User: The target is an HTH LysR-type domain-containing protein from Alphaproteobacteria, possibly just one domain of it, and the binder is a nanobody.

Target sequence: MQIRHLSFFVTLAQEKHFGRAARACGVSQPTLSSAIQKLEKDLDAQLIERGQSFRGLTTDGIKVLAWGKRILDNYDLLRADLRVTCSDRKVRQRSGIQSGPLSQDHVKSPEL

Starting nanobody: EVQLVESGGGLVQAGGSLRLSCVASGIGANLDLMAWYRQPPGNERDWVATIYGDVIAYADSVKGRFTVSRDNAKNTLYLQMNSLEPEDTATYYCWDINKNIWGQGTLVTVSS

The two are predicted to dock like this:
């Protein structure tokens, strides 16, 4: 199961429209639809009511929506924490600026 | 900024009934995508039910005994709990999934 596919599904559930969801995800509608089908295969469950347009979520889709939001929130927190540390290294390498050992003496000790 | 406040918890004998309320307040409050969760003492938070538009999904352990309803005029989500069993003892929370806001919870204790 890919986190990206879960993110697309949650966006679809919030937008309630395939076209809007695809735009919000920055992908084509066929790419969005294929990702949802792969997510359904990985979870062995139908998540959306099929039709010519968005017709809503199945019962399993509602379960996955609720849990999916918690998973994505935690994933975003993980990425944000790593991105702060990784961003410091990437800024130095990307811009060619050699970061001096600028002291951060105000890093707080663990609270009592 | 939406706030959720649960109420209606208490002590009830096995076989009894309780009705929980979750009042949503604040600008932008709506009940389109809401859930009930419960946390038994010393355990993880378990899914109870989710309402998404006109569709309601229930956990298997509560189907036929619990009913979700809402009153949009009062911005209130209800959980009617019938045929209560000691294993239903938990703190019950409502969750606004779109806003990722939880209430503080209301304790339900079912005695044998």
């Amino acid at each position: 199961m890919q986190i990206r596919h879960l993110s697309f599904f949650v966006t679809l559930a919030q937008e309630k429209h395939f076209g809007r969801a695809a735009r919000a995800c920055g992908v084509s509608q066929p790419t969005l639809s294929s990702a949802i089908q792969k997510l359904e295969k990985d979870l062995d469950a139908q998540l959306i009511e099929r039709g010519q347009s968005f017709r809503g979520l199945t019962t399993d889709g509602i379960k996955v929506l609720a849990w999916g939001k918690r998973i994505l929130d935690n994933y975003d927190l993980l990425r944000a924490d790593l991105r702060v540390t990784c961003s410091d290294r990437k800024v130095r390498q990307r811009s060619g600026i050699q970061s001096g050992p600028l002291s951060q003496d105000h890093v707080k000790s663990p609270e009592l | 900024e939406v706030q959720l406040v649960e109420s209606g918890g208490g002590l009830v004998q096995a076989g009894g009934s309780l009705r929980l309320s979750c009042v949503a307040s604040g600008i932008g409050a709506n009940l389109d995508l809401m859930a009930w969760y419960r946390q038994p003492p010393g355990n993880e938070r378990d899914w109870v039910a989710t309402i998404y538009g006109d569709v309601i999904a229930y956990a298997d352990s509560v189907k036929g005994r619990f009913t979700v309803s809402r009153d949009n005029a009062k911005n209130t989500l209800y959980l009617q709990m019938n045929s209560l069993e000691p294993e239903d003892t938990a703190t019950y929370y409502c969750w606004d999934i779109n806003k990722n806001i939880w209430g503080q919870g209301t304790l339900v204790t079912v005695s044998s």

What is the site like?

Advisor: It is mostly helical. The target's Ala13, Ile62, Leu65 and Ala66 offer nonpolar surface, with charged Lys16, Lys63, Lys69 and Arg70 nearby. All structures and outcomes here are computed, not measured. Numbering is sequential along each chain rather than by an antibody scheme, and each mutant is built on and compared with the running best.

User: The binder's Val55, in CDR2, rests on target Ile62, and its Ile97, in CDR3, on target Ala66 and Lys69. Is Val55→Lys/Ile97→Val likely to harm binding?

Advisor: No, it likely helps, and this becomes the running best. Lys55 keeps Ile62 while adding a salt bridge to target Glu49 and a hydrogen bond to the target's Leu57 backbone. Val97 retains only Lys69, and the nanobody shifts, bringing its Tyr37 against target Arg70. The polar bonds may explain the gain, but neither change is isolated.

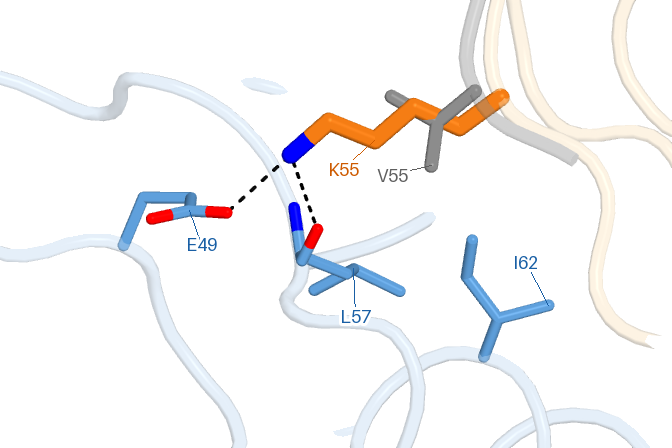
Val55→Lys by target Glu49, Leu57 and Ile62, with the old side chain gray, the new one orange and target residues blue. Dashes in these pictures mark polar contacts in a single prediction; the text counts only contacts that most of the models share.

User: Tyr52, in CDR2, hydrogen-bonds to the target's Ala13 backbone and lies against Ala13, Lys16, Leu57, Ile62 and Leu65. Which way does Tyr52→Gly push predicted binding?

Advisor: Downward, and no reliable placement emerges. Glycine has no side chain, so it presumably leaves that patch uncovered.

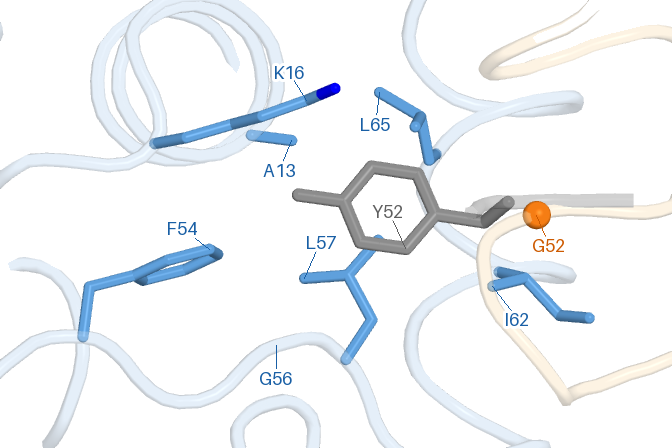
Tyr52→Gly amid target Ala13, Lys16, Leu57, Ile62 and Leu65.

User: Lys55 bonds to target Glu49 and Leu57, and both it and Ala57, also in CDR2, touch target Ile62. Is the Lys55→Leu/Ala57→Val mutant expected to bind worse?

Advisor: Yes, worse. The binder shifts, Leu55 keeps only Ile62, and Val57 meets target Thr59. Leucine cannot form lysine's polar bonds, a plausible cost, though valine may contribute.

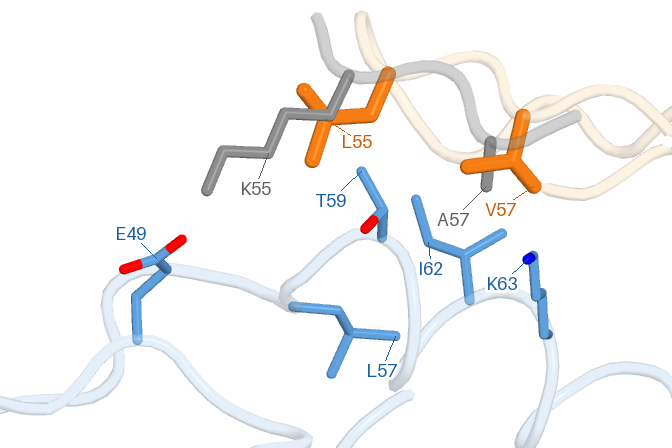
Lys55→Leu/Ala57→Val near target Glu49, Leu57, Thr59 and Ile62.

User: Ala57 touches target Ile62, while Asn100, in CDR3, grazes target Lys69 and Asp73. Would Ala57→Leu/Asn100→Gln strengthen the modelled grip?

Advisor: No, it weakens it, and the docking becomes uncertain. Leucine may crowd alanine's space, but the two effects cannot be separated.

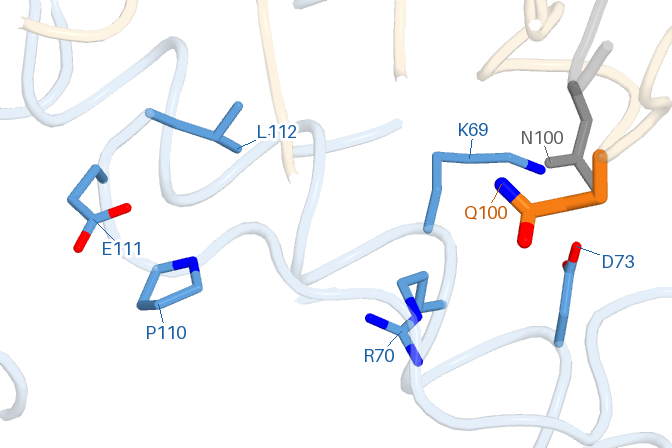
Asn100→Gln near target Lys69, Arg70 and Asp73.

User: Ile101, in CDR3, has no lasting contact with the target. Up, down or flat: how does Ile101→Val affect predicted binding?

Advisor: Flat, so isoleucine stays. Valine makes no consistent contact either, which probably explains the tolerance.

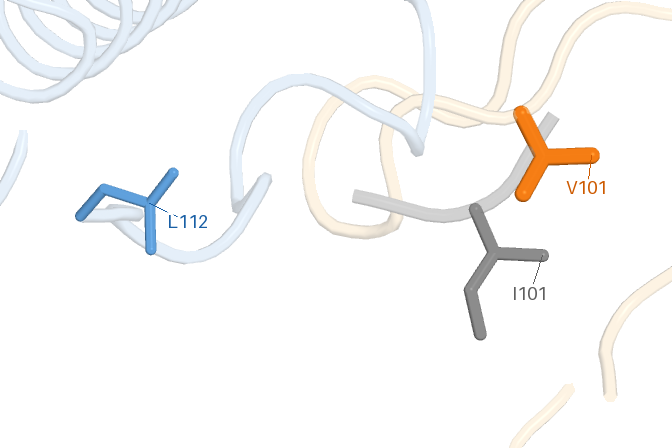
Ile101→Val with target Leu112.

User: Asp32, in CDR1, forms a salt bridge with target Lys16. Is Asp32→His likely to be harmful?

Advisor: Yes, likely very harmful, with no dependable binding position. Histidine lacks the negative charge that complements lysine, suggesting that this pairing helps locate CDR1.

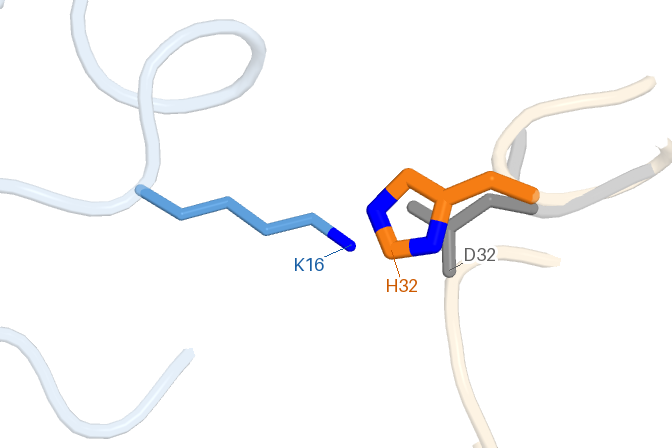
Asp32→His by target Lys16, with the mutant laid onto the earlier design's pose.

User: Thr50, in CDR2, sits against target Ile62, and Tyr52 covers its patch and bonds to the target's Ala13 backbone. Where does Thr50→Asn/Tyr52→Phe send predicted binding?

Advisor: Steeply downward, and the arrangement is unresolved. Phenylalanine lacks the hydrogen-bonding hydroxyl, and asparagine is a more polar neighbour for Ile62. Either could be responsible.

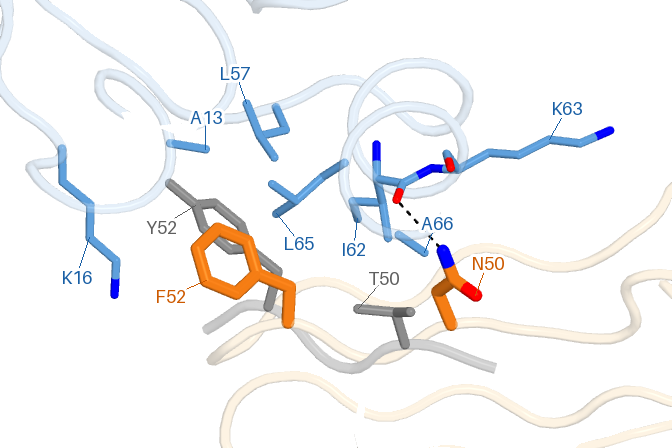
Thr50→Asn/Tyr52→Phe near target Ala13, Leu57, Ile62 and Leu65.

User: Leu33, in CDR1, leans on target Leu65. Should we expect the Leu33→Phe mutant to bind worse?

Advisor: Yes, worse. The ring still meets Leu65, but the binder moves and its Asp32 loses the salt bridge to target Lys16. The extra bulk may fit poorly.

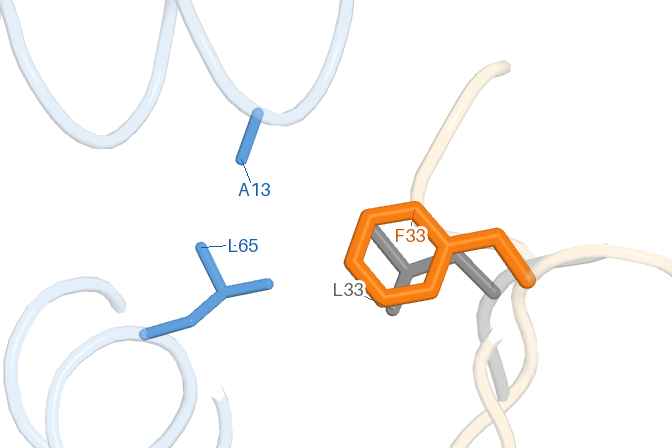
Leu33→Phe beside target Ala13 and Leu65.

User: Trp95, in CDR3, now lies against target Lys69. Would Trp95→Gln tighten the predicted grip?

Advisor: Yes, it strengthens it, and the change joins the running best. Gln95 has no persistent target contact, so the contacts do not explain the gain. Perhaps a smaller, neutral side chain is easier to accommodate.

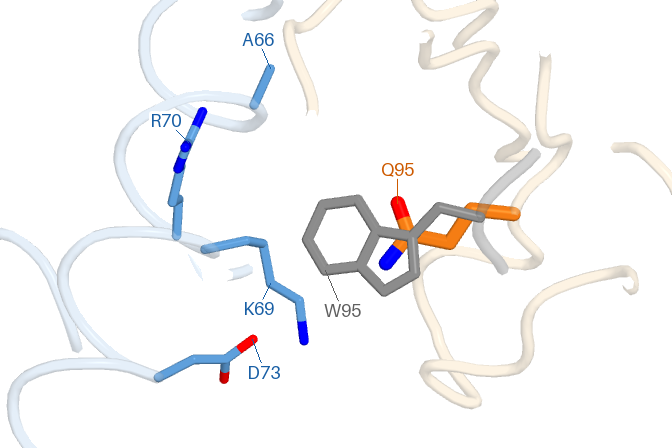
Trp95→Gln near target Ala66, Lys69, Arg70 and Asp73.

User: Tyr52 still bonds to the target's Ala13 backbone and spans Lys16, Leu57, Ile62 and Leu65. Is computed binding up, down or flat with Tyr52→Val?

Advisor: Far down. The binder repositions, and Val52 reaches only Ile62. Valine is nonpolar but seems too short to cover the patch, and it has no hydroxyl.

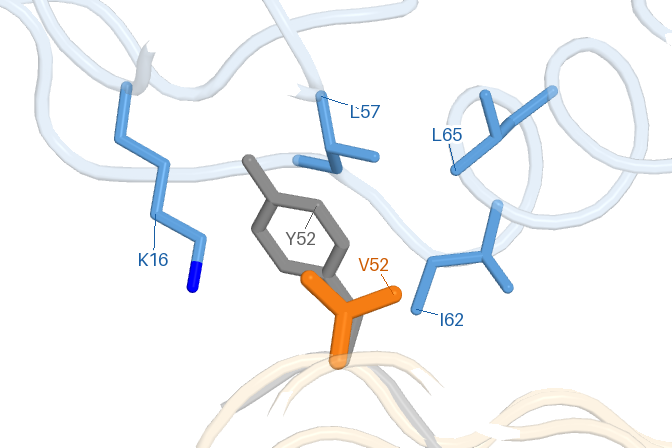
Tyr52→Val near target Lys16, Leu57, Ile62 and Leu65, with the old binder laid onto the new pose.

User: Gly53, in CDR2, makes no regular target contact, and Asn98, in CDR3, brushes target Gln14. Is Gly53→Ala/Asn98→Asp likely to hurt binding?

Advisor: No, it is likely neutral, and neither change is kept. Ala53 stays uninvolved, while Asp98 forms a salt bridge with target Lys16. An exposed charge pair may gain little over contact with water.

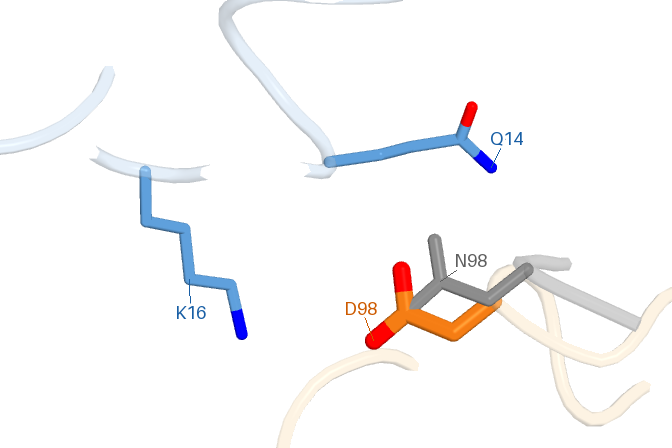
Asn98→Asp near target Gln14 and Lys16.

User: Leu33 remains against target Leu65. In which direction does Leu33→Tyr move predicted binding?

Advisor: Sharply downward. Tyr33 still touches Leu65, so the contacts alone do not account for it. Both aromatic replacements fare worse, suggesting that this spot suits a smaller aliphatic side chain.

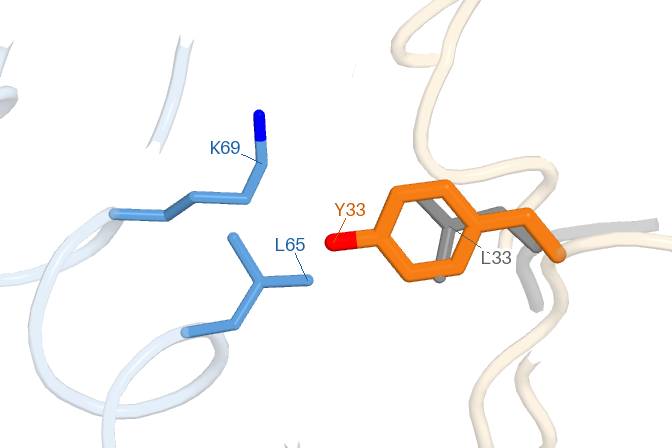
Leu33→Tyr beside target Leu65 and Lys69.

User: Tyr52 holds the patch around target Ala13, and Lys55 bonds to target Glu49 and the Leu57 backbone. Is the Tyr52→Leu/Lys55→Arg mutant predicted to bind worse?

Advisor: Yes, much worse, with no trustworthy placement. Arginine preserves the charge, whereas leucine gives up both ring and hydroxyl. That makes position 52 the likelier cause, though arginine is untested alone.

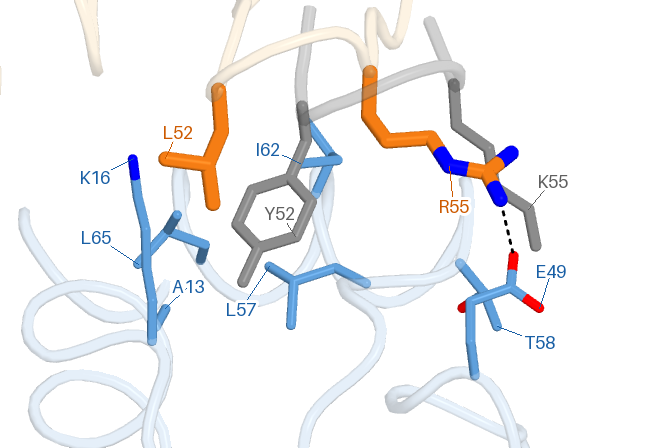
Tyr52→Leu/Lys55→Arg near target Ala13, Glu49, Leu57 and Ile62.

User: Asn98 only skims target Gln14. Would Asn98→Asp by itself strengthen the modelled grip?

Advisor: No, it stays roughly where it was, and asparagine remains. Asp98 now hydrogen-bonds to Gln14 instead of pairing with target Lys16. Switching partners without benefit suggests a loosely held edge.

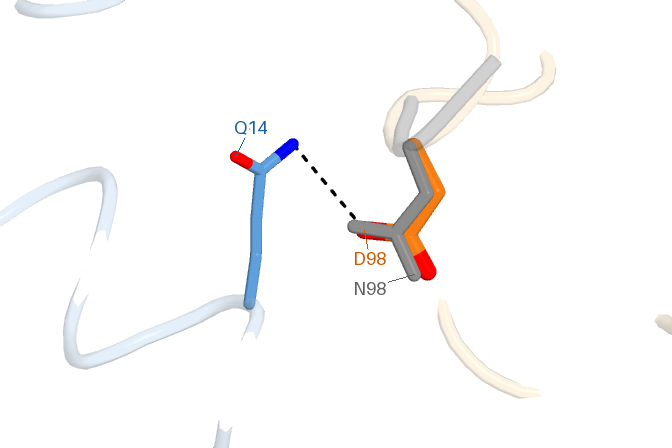
Asn98→Asp beside target Gln14.

User: The binder's Ala57 nestles against target Ile62. Up, down or flat: what is predicted for Ala57→Val alone?

Advisor: Down. Val57 touches target Thr59, Ile62 and Lys63, but the binder shifts. Its Asn100 gains a hydrogen bond to target Asp73, while its framework Asp60 loses a salt bridge to target Lys63. Even modest added bulk seems to unseat it.

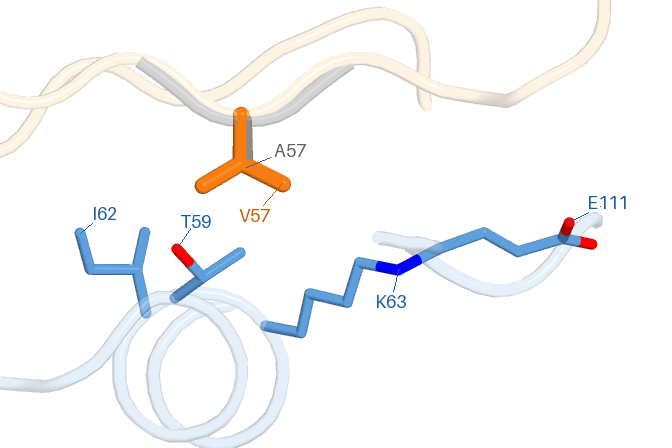
Ala57→Val near target Thr59, Ile62 and Lys63, with the old binder laid onto the new pose.

User: Asn98 still has just its glancing contact with target Gln14. Is Asn98→Arg likely to be harmful?

Advisor: No, likely neutral, and it is not carried forward. Arg98 lies along Gln14 and hydrogen-bonds to its backbone, but approaches the positive target Lys16. These effects may cancel, or the position may simply matter little, since either charge is tolerated.

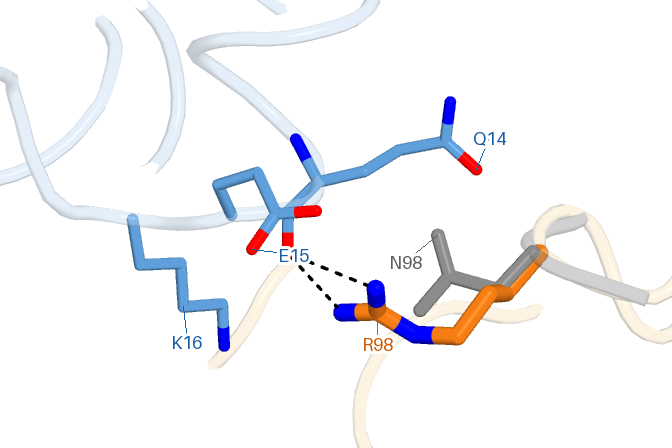
Asn98→Arg near target Gln14, Glu15 and Lys16.

User: Val97 rests on target Lys69. Which way does Val97→Tyr push predicted binding?

Advisor: Upward, giving a new running best. Tyr97 lies against target Leu65 and Lys69 and hydrogen-bonds to the Leu65 backbone. The binder's Asn100 also settles against Lys69, although its Tyr52 leaves target Lys16. Tyrosine probably succeeds by combining a broad nonpolar face with a polar tip.

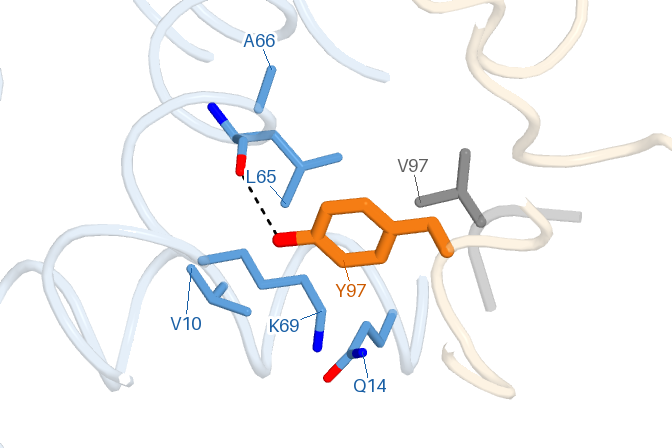
Val97→Tyr near target Leu65, Ala66 and Lys69.

User: Tyr52 bonds to the target's Ala13 backbone and touches Leu57, Ile62 and Leu65. Tyr97 bonds to the target's Leu65 backbone and touches Lys69. Is the Tyr52→Glu/Tyr97→Phe mutant expected to bind worse?

Advisor: Yes, far worse, and its position is left in doubt. Glutamate would put a charge on a largely nonpolar patch, and phenylalanine drops a hydroxyl. With both changed, the value of Tyr97's hydroxyl remains unknown.

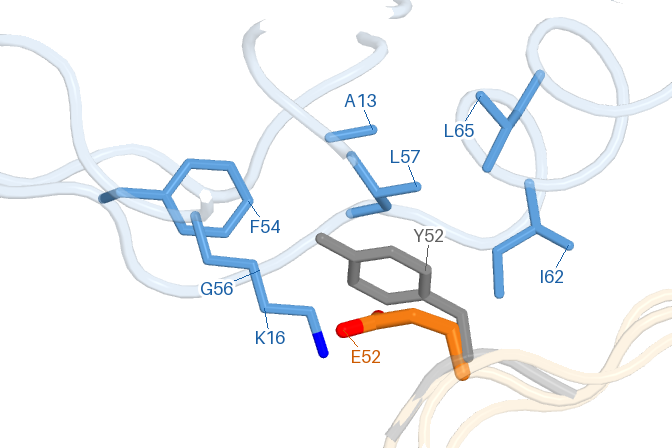
Tyr52→Glu amid target Ala13, Lys16, Leu57, Ile62 and Leu65.

User: Gln95 makes only light contact with target Lys69. Would Gln95→Lys strengthen the predicted grip?

Advisor: No, it weakens it greatly, so glutamine stays. Lys95 also just grazes Lys69. The binder's Tyr52 regains target Lys16 and its Tyr97 meets Ala66, but CDR3 loses the hydrogen bonds from Tyr97 to target Leu65 and from Asn98 to target Gln14, along with Asn100's contact with Lys69. Repulsion between the lysines may disturb the loop.

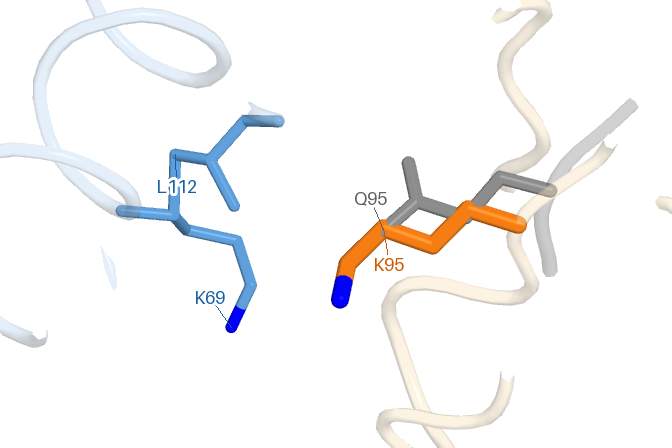
Gln95→Lys with target Lys69 and Leu112.

User: Which design is best overall?

Advisor: The one carrying Val55→Lys/Trp95→Gln/Ile97→Tyr relative to the start. It is predicted to bind far better than the starting nanobody, with moderate confidence in the modelled interface.

Final sequence: EVQLVESGGGLVQAGGSLRLSCVASGIGANLDLMAWYRQPPGNERDWVATIYGDKIAYADSVKGRFTVSRDNAKNTLYLQMNSLEPEDTATYYCQDYNKNIWGQGTLVTVSS

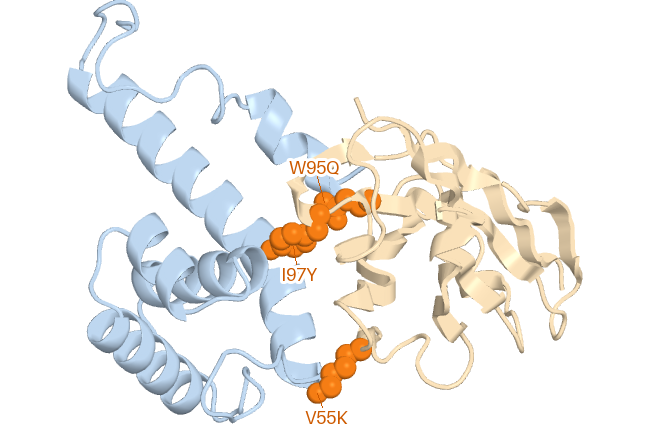
The whole final complex, with the target pale blue, the binder pale orange and side chains that differ from the start as orange spheres.

User: What does this target want from a binder?

Advisor: The predictions favor tyrosines at binder positions 52 and 97, covering the target's nonpolar surface around Ile62 and Leu65 while bonding to its backbone. Every mutant that replaces Tyr52 fares worse. They also favor complementary charges, with Asp32 facing target Lys16 and Lys55 facing target Glu49. In the final model, the framework's Glu44 and Asp60 also pair with target Arg70 and Lys63, and its Trp47 rests on target Lys63 and Ala66.

The close fits appear to need modest side chains: Leu33 against target Leu65, and Ala57, alongside Thr50, against target Ile62. Position 95 does best with neutral glutamine among the residues tried, while 98 and 101 tolerate the changes made there.

The predictions argue against aromatic rings at 33, added bulk at 57, losing the negative charge at 32, and a positive charge at 95 beside target Lys69.